# Shaping an antibody Fv against a ParE-like toxin

The target, a ParE-like toxin from a type II ParDE toxin-antitoxin system of Betaproteobacteria: MKRVRFHEAARDELIHEVLYYKSISAALGERFMAAVEQAVQLAAEFPAMGSPYRHGTRRCFPRKFPFSVVYVEREDEIHVLALAPDSRKPGYWRARRNDG

The starting antibody Fv: VH: EVQLLESGGGLVQPGGSLRLSCAASGFTIESVSMSWVRQAPGKGLEWVSSIGEIMGSPYYADSVKGRFTISRDNSKNTLYLQMNSLRAEDTAVYYCARGPGTKKNSNNDKFVWGQGTTVTVSS VL: QAVLTQPASLSASPGASASLTCTLRSGDNVGDYLIYWYQQKPGSPPQYLLRYWNELFKQQGSGVPSRFSGSKDASANAGILLISGLQSEDEADYYCMIKDGGRLVFGGGTKLTVL

Modelled complex:
């Protein structure tokens, strides 16, 4: 399983959405976080399983939530660039690909 | 080489406390999911607790919620299980486990379970 | 919450094949889970064997013989561990496991006897 690294902005997106779902209920926030972790873990285990996406990325999907986990495979890690809501313009995270 | 080494088990009375440690070597626990799994004598494997790789979110089996706390110290590369209000049914071998590696990386592929540490809760 | 069911025991002859099932309860779909398999011999910790999503995304544990293989039977809603060319050292307990959200879910285990 490759290591997982979140871009700072992707981590901020995750925190924001976890807090949003927790404000609805503790159980929903827990389910959202778990769904994201499961999707990220699967991508870390099989990086090629994610669907090819824009700008040389791949994406995978937290089950039953309207988000994409956008990532790139690197030599010894997967780098998560965004937790992207389905409602946002695709590729808004493009500049993050070049942050080390 | 990849190793997980549990310690801190022992004999304790009901209501007592123990802290289990799992020292990891050959890999960094910071960005991997880690779990505690127990096995009572003659019984199957039972998940106890996990700590998530992204935000360090803890998860607990219903049987231990409120009594057990999972944590990690990244500077010591060590996973912990603080066990309070122990009951006879908590008697088991406690294993530290890491999910298996997905890439050709000899450090991550060989040892996904520790040898276990025995907890006995008895009067 | 997902539940995995395994038969408690299975016997097979040396040289034969054993097919160990790991059934998800109704309401969950085996196609949605990565199935992990572990072997445990008496007095020892469990050992990872393999994991299976499909034929493109599967992984054999280091040092695990190729006669161990994983699959899924969608009509039975089950993960399958196939052990071909059974040897006496294959006598052990076998557990399946899935990740269900933040939880790990183990099957009850199958004791395989090689006679």
């Amino acid at each position: 399983m490759k290591r997982v690294r979140f871009h700072e902005a992707a981590r901020d997106e995750l925190i924001h959405e976890v807090l949003y779902y927790k404000s609805i209920s503790a159980a929903l926030g827990e389910r959202f976080m778990a769904a994201v972790e499961q999707a990220v873990q699967l991508a870390a285990e099989f990086p090629a399983m994610g669907s090819p996406y824009r700008h040389g990325t791949r994406r995978c999907f937290p089950r039953k939530f309207p988000f994409s986990v956008v990532y790139v495979e690197r030599e010894d890690e997967i780098h998560v660039l965004a937790l992207a809501p389905d409602s946002r313009k695709p590729g808004y995270w493009r500049a993050r690909r070049n942050d080390g | 080489e990849v190793q997980l080494l549990e310690s801190g088990g022992g004999l304790v009375q009901p209501g007592g406390s123990l802290r289990l440690s799992c020292a990891a070597s050959g890999f960094t626990i910071e960005s991997v999911s880690m779990s505690w799994v127990r096995q009572a004598p003659g019984k199957g494997l039972e998940w106890v607790s996990s700590i998530g790789e992204i935000m360090g979110s803890p998860y607990y089996a219903d049987s231990v919620k409120g009594r057990f706390t999972i944590s990690r110290d990244n500077s010591k590369n060590t996973l912990y299980l603080q066990m309070n209000s122990l009951r006879a049914e908590d008697t088991a071998v406690y294993y530290c486990a890491r999910g298996p590696g997905t890439k050709k990386n000899s450090n991550n592929d060989k040892f996904v379970w520790g040898q276990g540490t025995t907890v006995t809760v008895s009067s | 919450q997902a539940v995995l069911t395994q038969p408690a025991s299975l016997s097979a002859s040396p040289g034969a094949s054993a097919s160990l099932t790991c059934t998800l309860r109704s309401g969950d779909n085996v196609g949605d889970y990565l199935i992990y398999w572990y072997q445990q011999k008496p007095g020892s910790p469990p050992q990872y064997l393999l994991r299976y999503w499909n034929e493109l995304f599967k992984q054999q544990g280091s040092g695990v013989p190729s006669r161990f293989s994983g699959s899924k039977d969608a009509s039975a809603n089950a993960g399958i561990l196939l052990i071909s060319g059974l040897q006496s050292e294959d006598e052990a307990d076998y557990y399946c496991m899935i990740k269900d959200g933040g939880r790990l879910v183990f099957g009850g285990g199958t004791k395989l006897t090689v006679l």

Residues are numbered sequentially along each chain, not by an antibody scheme. The site is largely helical. The heavy chain covers target Met33, Glu37 and Val40 and reaches the toxin's N-terminal residues, including Met1, Arg3 and Phe6. The light chain meets target Gln38, Leu42, Glu45, Phe46, Met49 and Arg63.

All structures and effects described here come from computation, and none has been measured in an experiment. Each candidate is built on the current lead, initially the starting design, and compared with it.

## 1. Heavy-chain Glu53Lys

What does reversing a charge in CDR-H2 with Glu53Lys do? The candidate ranks lower and is set aside. Glutamate only grazes target Val4, Glu37, Val40 and Gln41, whereas lysine rests against Val4, and light-chain Lys99 gains contact with target Gln41. These contacts do not explain the decline.

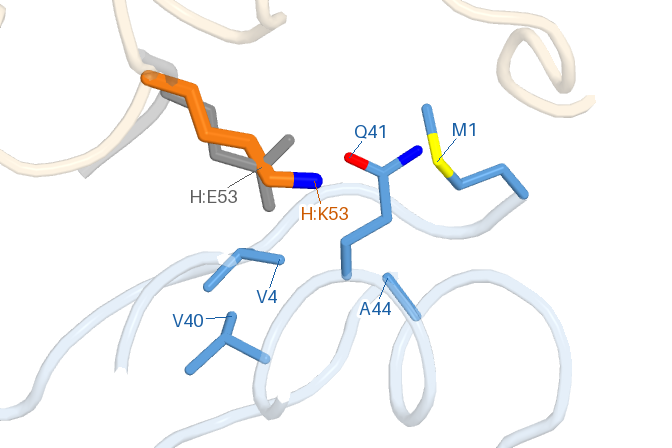
Heavy-chain Glu53Lys near target Val4, Val40 and Gln41, with the old side chain gray, the new one orange and target residues blue. The close-ups each come from a single predicted structure, whose polar contacts are dashed; the discussion ignores those that don't recur across predictions.

## 2. Heavy-chain Tyr59Leu

How does Tyr59Leu, which removes an aromatic ring from CDR-H2, fare? Predicted affinity stays about level, so the current lead stands. Tyrosine lies against target Ala34 and Glu37 and hydrogen-bonds to the latter, while leucine makes no lasting contact. Gains elsewhere may compensate: heavy-chain Pro100 forms a backbone hydrogen bond with target Met1, and light-chain Tyr36 settles against target Glu45.

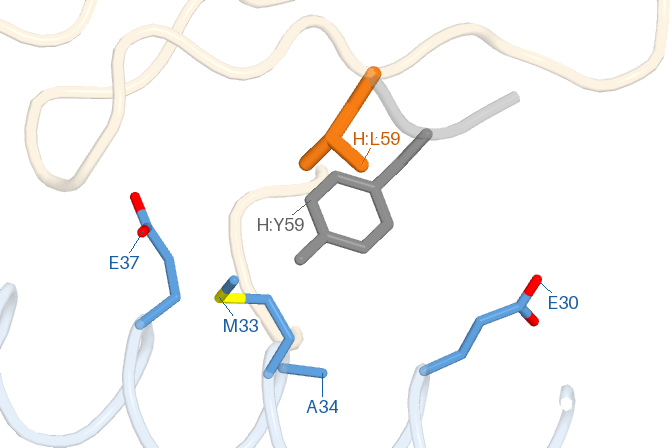
Heavy-chain Tyr59Leu beside target Met33, Ala34 and Glu37.

## 3. Heavy-chain Pro100Tyr with light-chain Trp53Ser/Gly101Arg

What happens when Pro100Tyr in CDR-H3 joins Trp53Ser/Gly101Arg in CDR-L2 and CDR-L3? The predicted effect is strongly negative, and none is kept. In the current lead, the proline brushes target Met1, the tryptophan covers target Leu42 and Met49, and the glycine backbone hydrogen-bonds to target Gln38. The candidate cannot be placed reliably on the toxin. Lost hydrophobic surface or altered loop shapes could be responsible.

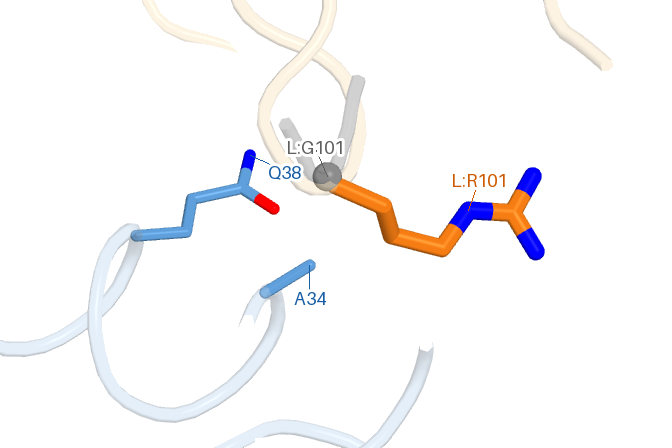
Light-chain Gly101Arg near target Ala34 and Gln38, with the candidate laid onto the earlier design's pose.

## 4. Heavy-chain Lys103Gln

Does it matter if Lys103Gln removes a positive charge from CDR-H3? The ranking hardly moves, and lysine stays. It only skims target Met1, and glutamine finds no steady partner, which suggests a peripheral position. Light-chain Lys99 again picks up contact with target Gln41, without evident benefit.

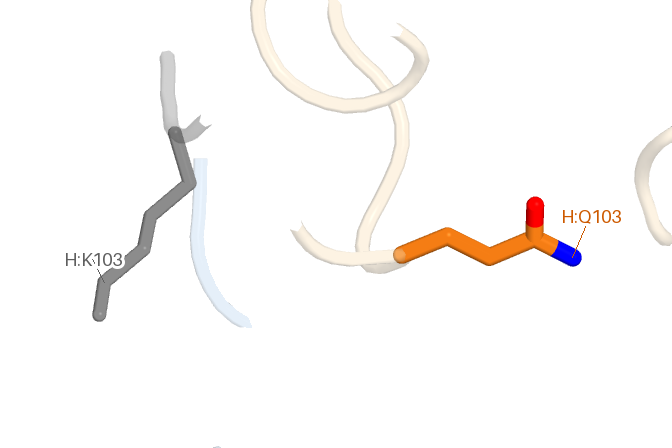
Heavy-chain Lys103Gln, with the old binder laid onto the new pose and no target residue close enough to draw.

## 5. Heavy-chain Ser31Asn with light-chain Tyr36Trp/Phe57Asn

How does Ser31Asn in CDR-H1 combine with Tyr36Trp/Phe57Asn in CDR-L1 and CDR-L2? Predicted affinity falls sharply, so the set is dropped. Beforehand, the serine touches target Arg3, the tyrosine hydrogen-bonds to target Glu45, and the phenylalanine lies across target Phe46, Ala48 and Met49. The new arrangement is too uncertain to read. Tryptophan lacks tyrosine's hydroxyl and asparagine seems ill suited to a nonpolar patch, but no single change can be blamed.

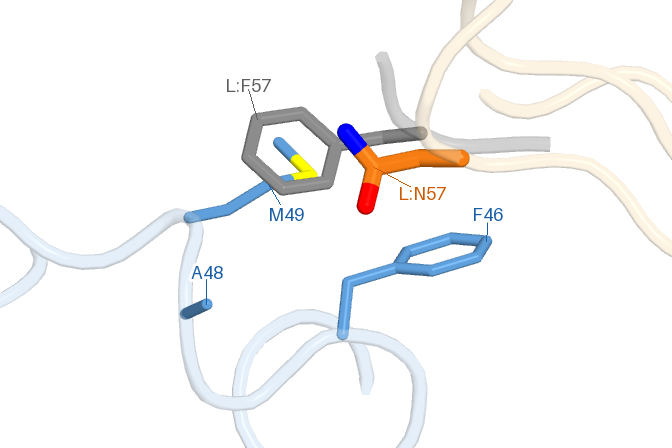
Light-chain Phe57Asn with target Phe46, Ala48 and Met49.

## 6. Heavy-chain Tyr59Pro/Thr102Ile with light-chain Tyr33Phe

What follows from Tyr59Pro/Thr102Ile in CDR-H2 and CDR-H3, plus Tyr33Phe in CDR-L1? This candidate ranks far lower and is discarded. In the current lead, heavy-chain Tyr59 hydrogen-bonds to target Glu37, heavy-chain Thr102 meets target Met1, and light-chain Tyr33 grazes target Gln38. No dependable model of the new complex emerges. Since leucine is tolerated at heavy-chain 59, proline's backbone constraint is a likelier problem than losing tyrosine, though the other changes may matter too.

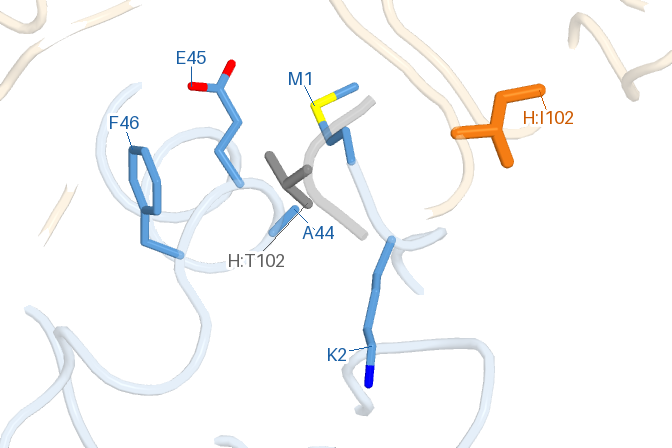
Heavy-chain Thr102Ile near target Met1, Lys2 and Glu45, with the candidate laid onto the earlier design's pose.

## 7. Light-chain Leu34Val

What does shortening a CDR-L1 side chain with Leu34Val do? It is predicted to impair binding, so leucine remains. Leucine spans target Leu42, Glu45 and Phe46, but valine reaches only Phe46, suggesting that length matters here. Among other shifts, heavy-chain Glu53 now sits close to target Glu37, where like charges may repel.

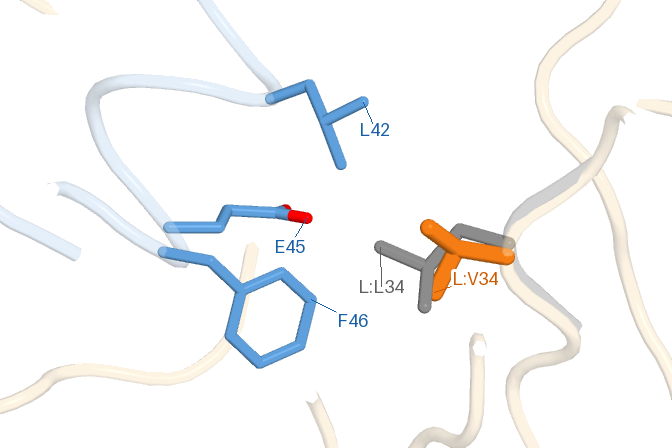
Light-chain Leu34Val with target Leu42, Glu45 and Phe46.

## 8. Light-chain Trp53Phe

How does a smaller aromatic in CDR-L2, Trp53Phe, compare? The predicted effect is neutral, and the change is not adopted. Phenylalanine covers target Leu42 and Met49 as tryptophan does, so a single ring appears sufficient for these nonpolar neighbours. Added contacts, including a hydrogen bond from the light-chain Gly101 backbone to target Gln41, bring no clear advantage.

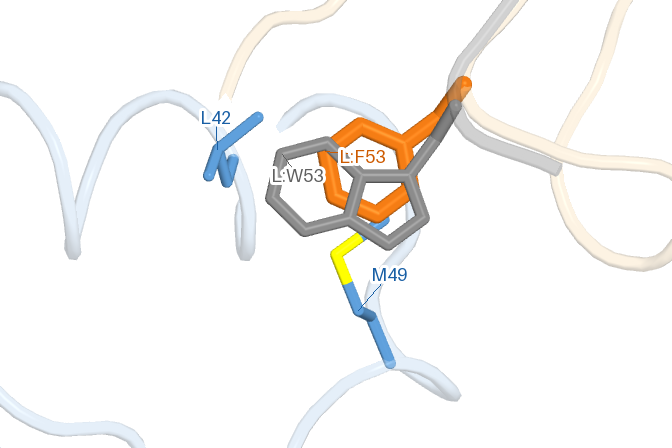
Light-chain Trp53Phe beside target Leu42 and Met49.

## 9. Heavy-chain Ser31Arg with light-chain Leu34Met/Trp53Ser

What if Ser31Arg in CDR-H1 accompanies Leu34Met/Trp53Ser in CDR-L1 and CDR-L2? Together they are predicted to impair binding severely, and the current lead is retained. The original serine touches target Arg3, while the leucine and tryptophan share target Leu42. Their replacements cannot be located with confidence. Arginine might repel Arg3, and Trp53Ser, also present in candidate 3, removes a ring from the hydrophobic patch, but neither is tested alone.

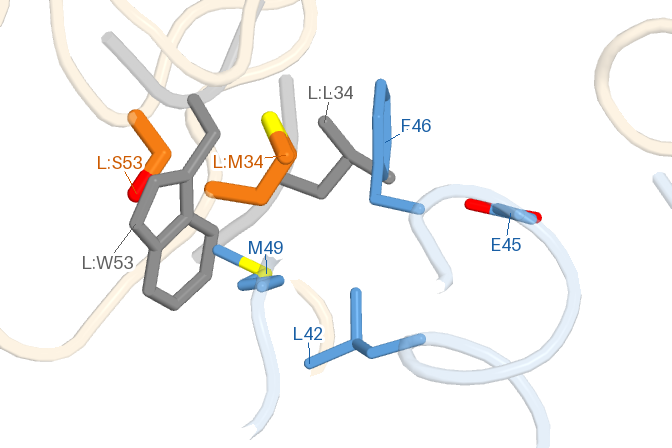
Light-chain Leu34Met/Trp53Ser with target Leu42, Glu45, Phe46 and Met49.

## 10. Light-chain Lys99Arg

Does Lys99Arg, an exchange of basic residues in CDR-L3, make a difference? Predicted affinity rises, and this candidate becomes the current lead. Arginine keeps the backbone hydrogen bond to target Gln38 and also lies against target Gln41. Lysine reaches Gln41 in candidates 1 and 4 without a gain, so arginine's broad, flat guanidinium group may simply fit this polar surface better.

Distant shifts may contribute. Heavy-chain Ser31 now hydrogen-bonds to the backbone of target Val4 and heavy-chain Val32 meets target Arg3, although heavy-chain Met55 leaves target Ile15.

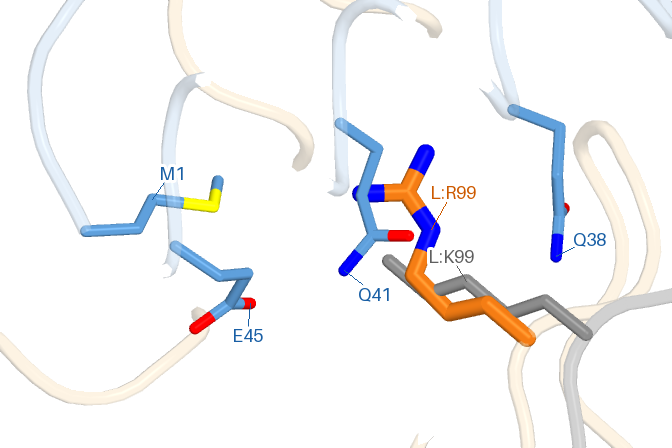
Light-chain Lys99Arg among target Gln38, Gln41 and Glu45.

## 11. Light-chain Arg99Ser

How does the same position respond to the small polar residue of Arg99Ser? Predicted affinity falls steeply, so arginine is carried forward. Serine preserves the backbone hydrogen bond to target Gln38 but loses the packing against target Gln41, and light-chain Tyr36 also loses its hydrogen bond to that glutamine. The side chain therefore appears to supply something the backbone cannot.

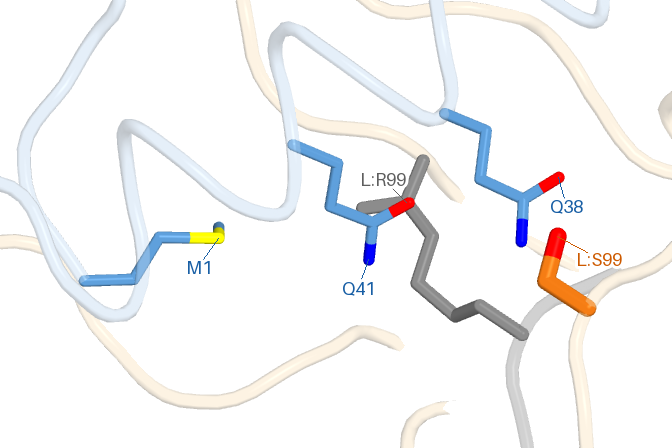
Light-chain Arg99Ser with target Met1, Gln38 and Gln41.

## 12. Heavy-chain Gly52Arg with light-chain Phe57Tyr/Lys58Asn

What comes of Gly52Arg in CDR-H2 alongside Phe57Tyr/Lys58Asn in CDR-L2? The combination ranks much lower and is not kept. Glycine grazes target Glu37, and arginine only brushes that residue and target Gln41, forming no salt bridge. Tyrosine retains the contacts with target Phe46, Ala48 and Met49, while asparagine, like lysine, skims Phe46. Heavy-chain Ser31 and Val32 lose their recent gains at target Val4 and Arg3, though heavy-chain Thr102 reaches Arg3. These shifts do not clearly account for so large a drop.

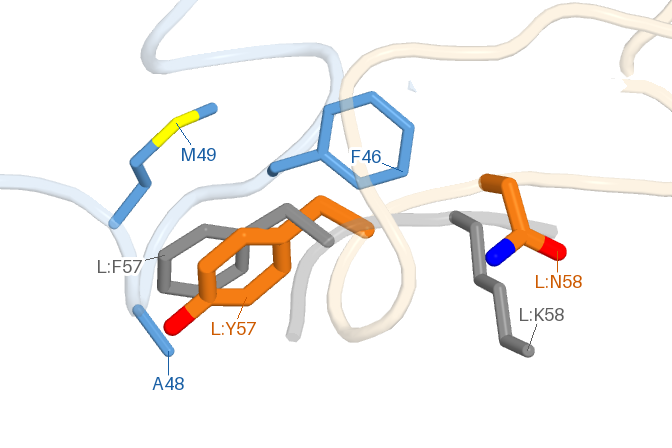
Light-chain Phe57Tyr/Lys58Asn near target Phe46, Ala48 and Met49.

## 13. Light-chain Trp53Phe

Does Trp53Phe behave differently with light-chain Arg99 present? It again ranks about level, leaving the current lead in place. Either ring rests on target Leu42 and Met49. Light-chain Tyr36 stops packing against target Glu45, at no apparent cost.

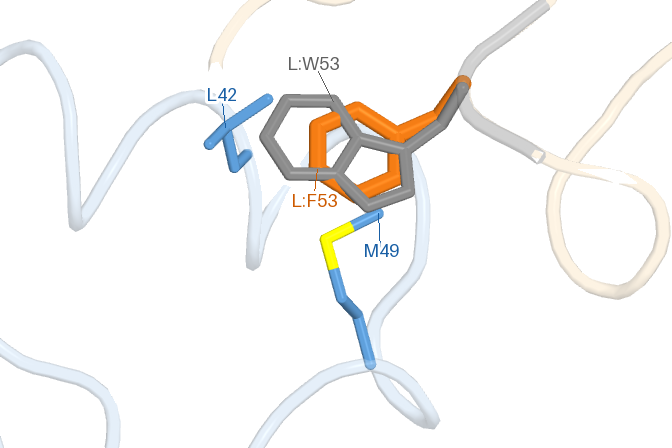
Light-chain Trp53Phe with target Leu42 and Met49.

## 14. Heavy-chain Thr102Trp

What does the added bulk of Thr102Trp do in CDR-H3? Predicted binding is essentially unchanged, and threonine stays. Both residues lean on target Met1, so the large ring finds no new partner. Heavy-chain Ser31 and Val32 lose the same contacts as in candidate 12, which suggests that those losses alone do not explain that candidate's fall.

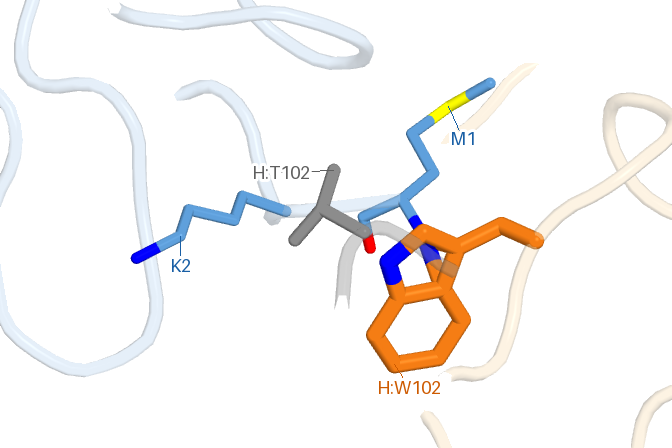
Heavy-chain Thr102Trp near target Met1 and Lys2, with the old binder laid onto the new pose.

## 15. Heavy-chain Gly52Thr/Asp109Ser with light-chain Trp53Phe

How do Gly52Thr/Asp109Ser in CDR-H2 and CDR-H3 fare with Trp53Phe in CDR-L2? The predicted effect is positive, and all three enter the current lead. Where glycine hardly reaches target Glu37, threonine both presses against it and hydrogen-bonds to it. Heavy-chain 109 has no steady contact before or after, and phenylalanine keeps target Leu42 and Met49. Heavy-chain Ile54 gains target Val36 but loses its backbone hydrogen bond to target Arg11, while heavy-chain Met55 gains target Arg11 and Ile15.

Trp53Phe alone is neutral, which points toward the heavy chain. Threonine offers the most visible explanation, but its effect is not separated from that of Asp109Ser.

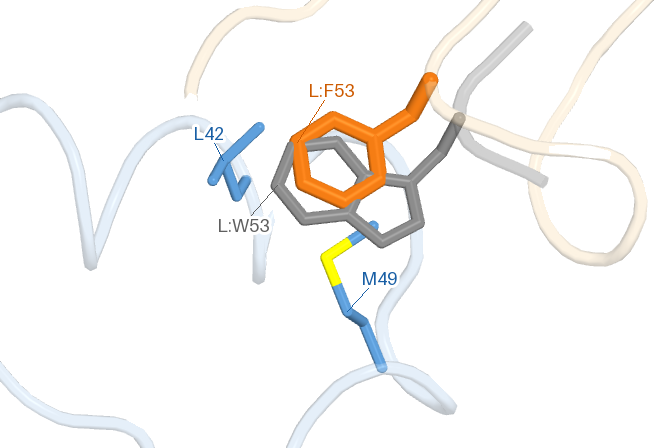
Light-chain Trp53Phe next to target Leu42 and Met49.

## The resulting design

Candidate 15 is the best overall, ranking far higher than the start, with a confidently predicted interface. It carries heavy-chain Gly52Thr/Asp109Ser and light-chain Trp53Phe/Lys99Arg.

Its sequence: VH: EVQLLESGGGLVQPGGSLRLSCAASGFTIESVSMSWVRQAPGKGLEWVSSITEIMGSPYYADSVKGRFTISRDNSKNTLYLQMNSLRAEDTAVYYCARGPGTKKNSNNSKFVWGQGTTVTVSS VL: QAVLTQPASLSASPGASASLTCTLRSGDNVGDYLIYWYQQKPGSPPQYLLRYFNELFKQQGSGVPSRFSGSKDASANAGILLISGLQSEDEADYYCMIRDGGRLVFGGGTKLTVL

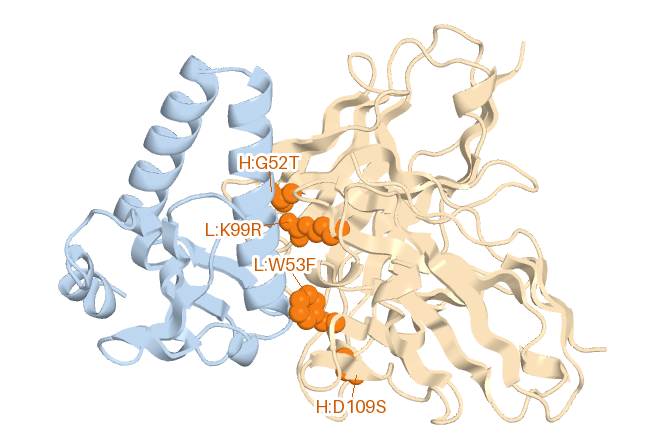
The whole final complex, with the target pale blue, the binder pale orange and side chains that differ from the start as orange spheres.

## What this target wants

The predictions favor nonpolar cover over target Leu42, Phe46 and Met49. Light-chain 34 does better with leucine than valine, light-chain 53 accepts tryptophan or phenylalanine, and light-chain Phe57 completes the patch. Beside it, light-chain Tyr36 and Arg51 give target Glu45 a hydrogen bond and a salt bridge.

Around target Glu37, Gln38 and Gln41, they favor arginine at light-chain 99, which also forms a salt bridge with Glu37 in the final model. A small hydrogen-bonding threonine at heavy-chain 52 belongs to the best combination, next to the hydrophobic contacts of heavy-chain Ile54 and Met55. Heavy-chain 59, 102 and 103 each tolerate the single change tried, without gain.

The predictions argue against shortening light-chain 34 or 99 and against lysine at heavy-chain 53. More tentatively, because the evidence comes only from combined changes, they disfavor small polar residues in place of the aromatics at light-chain 53 and 57.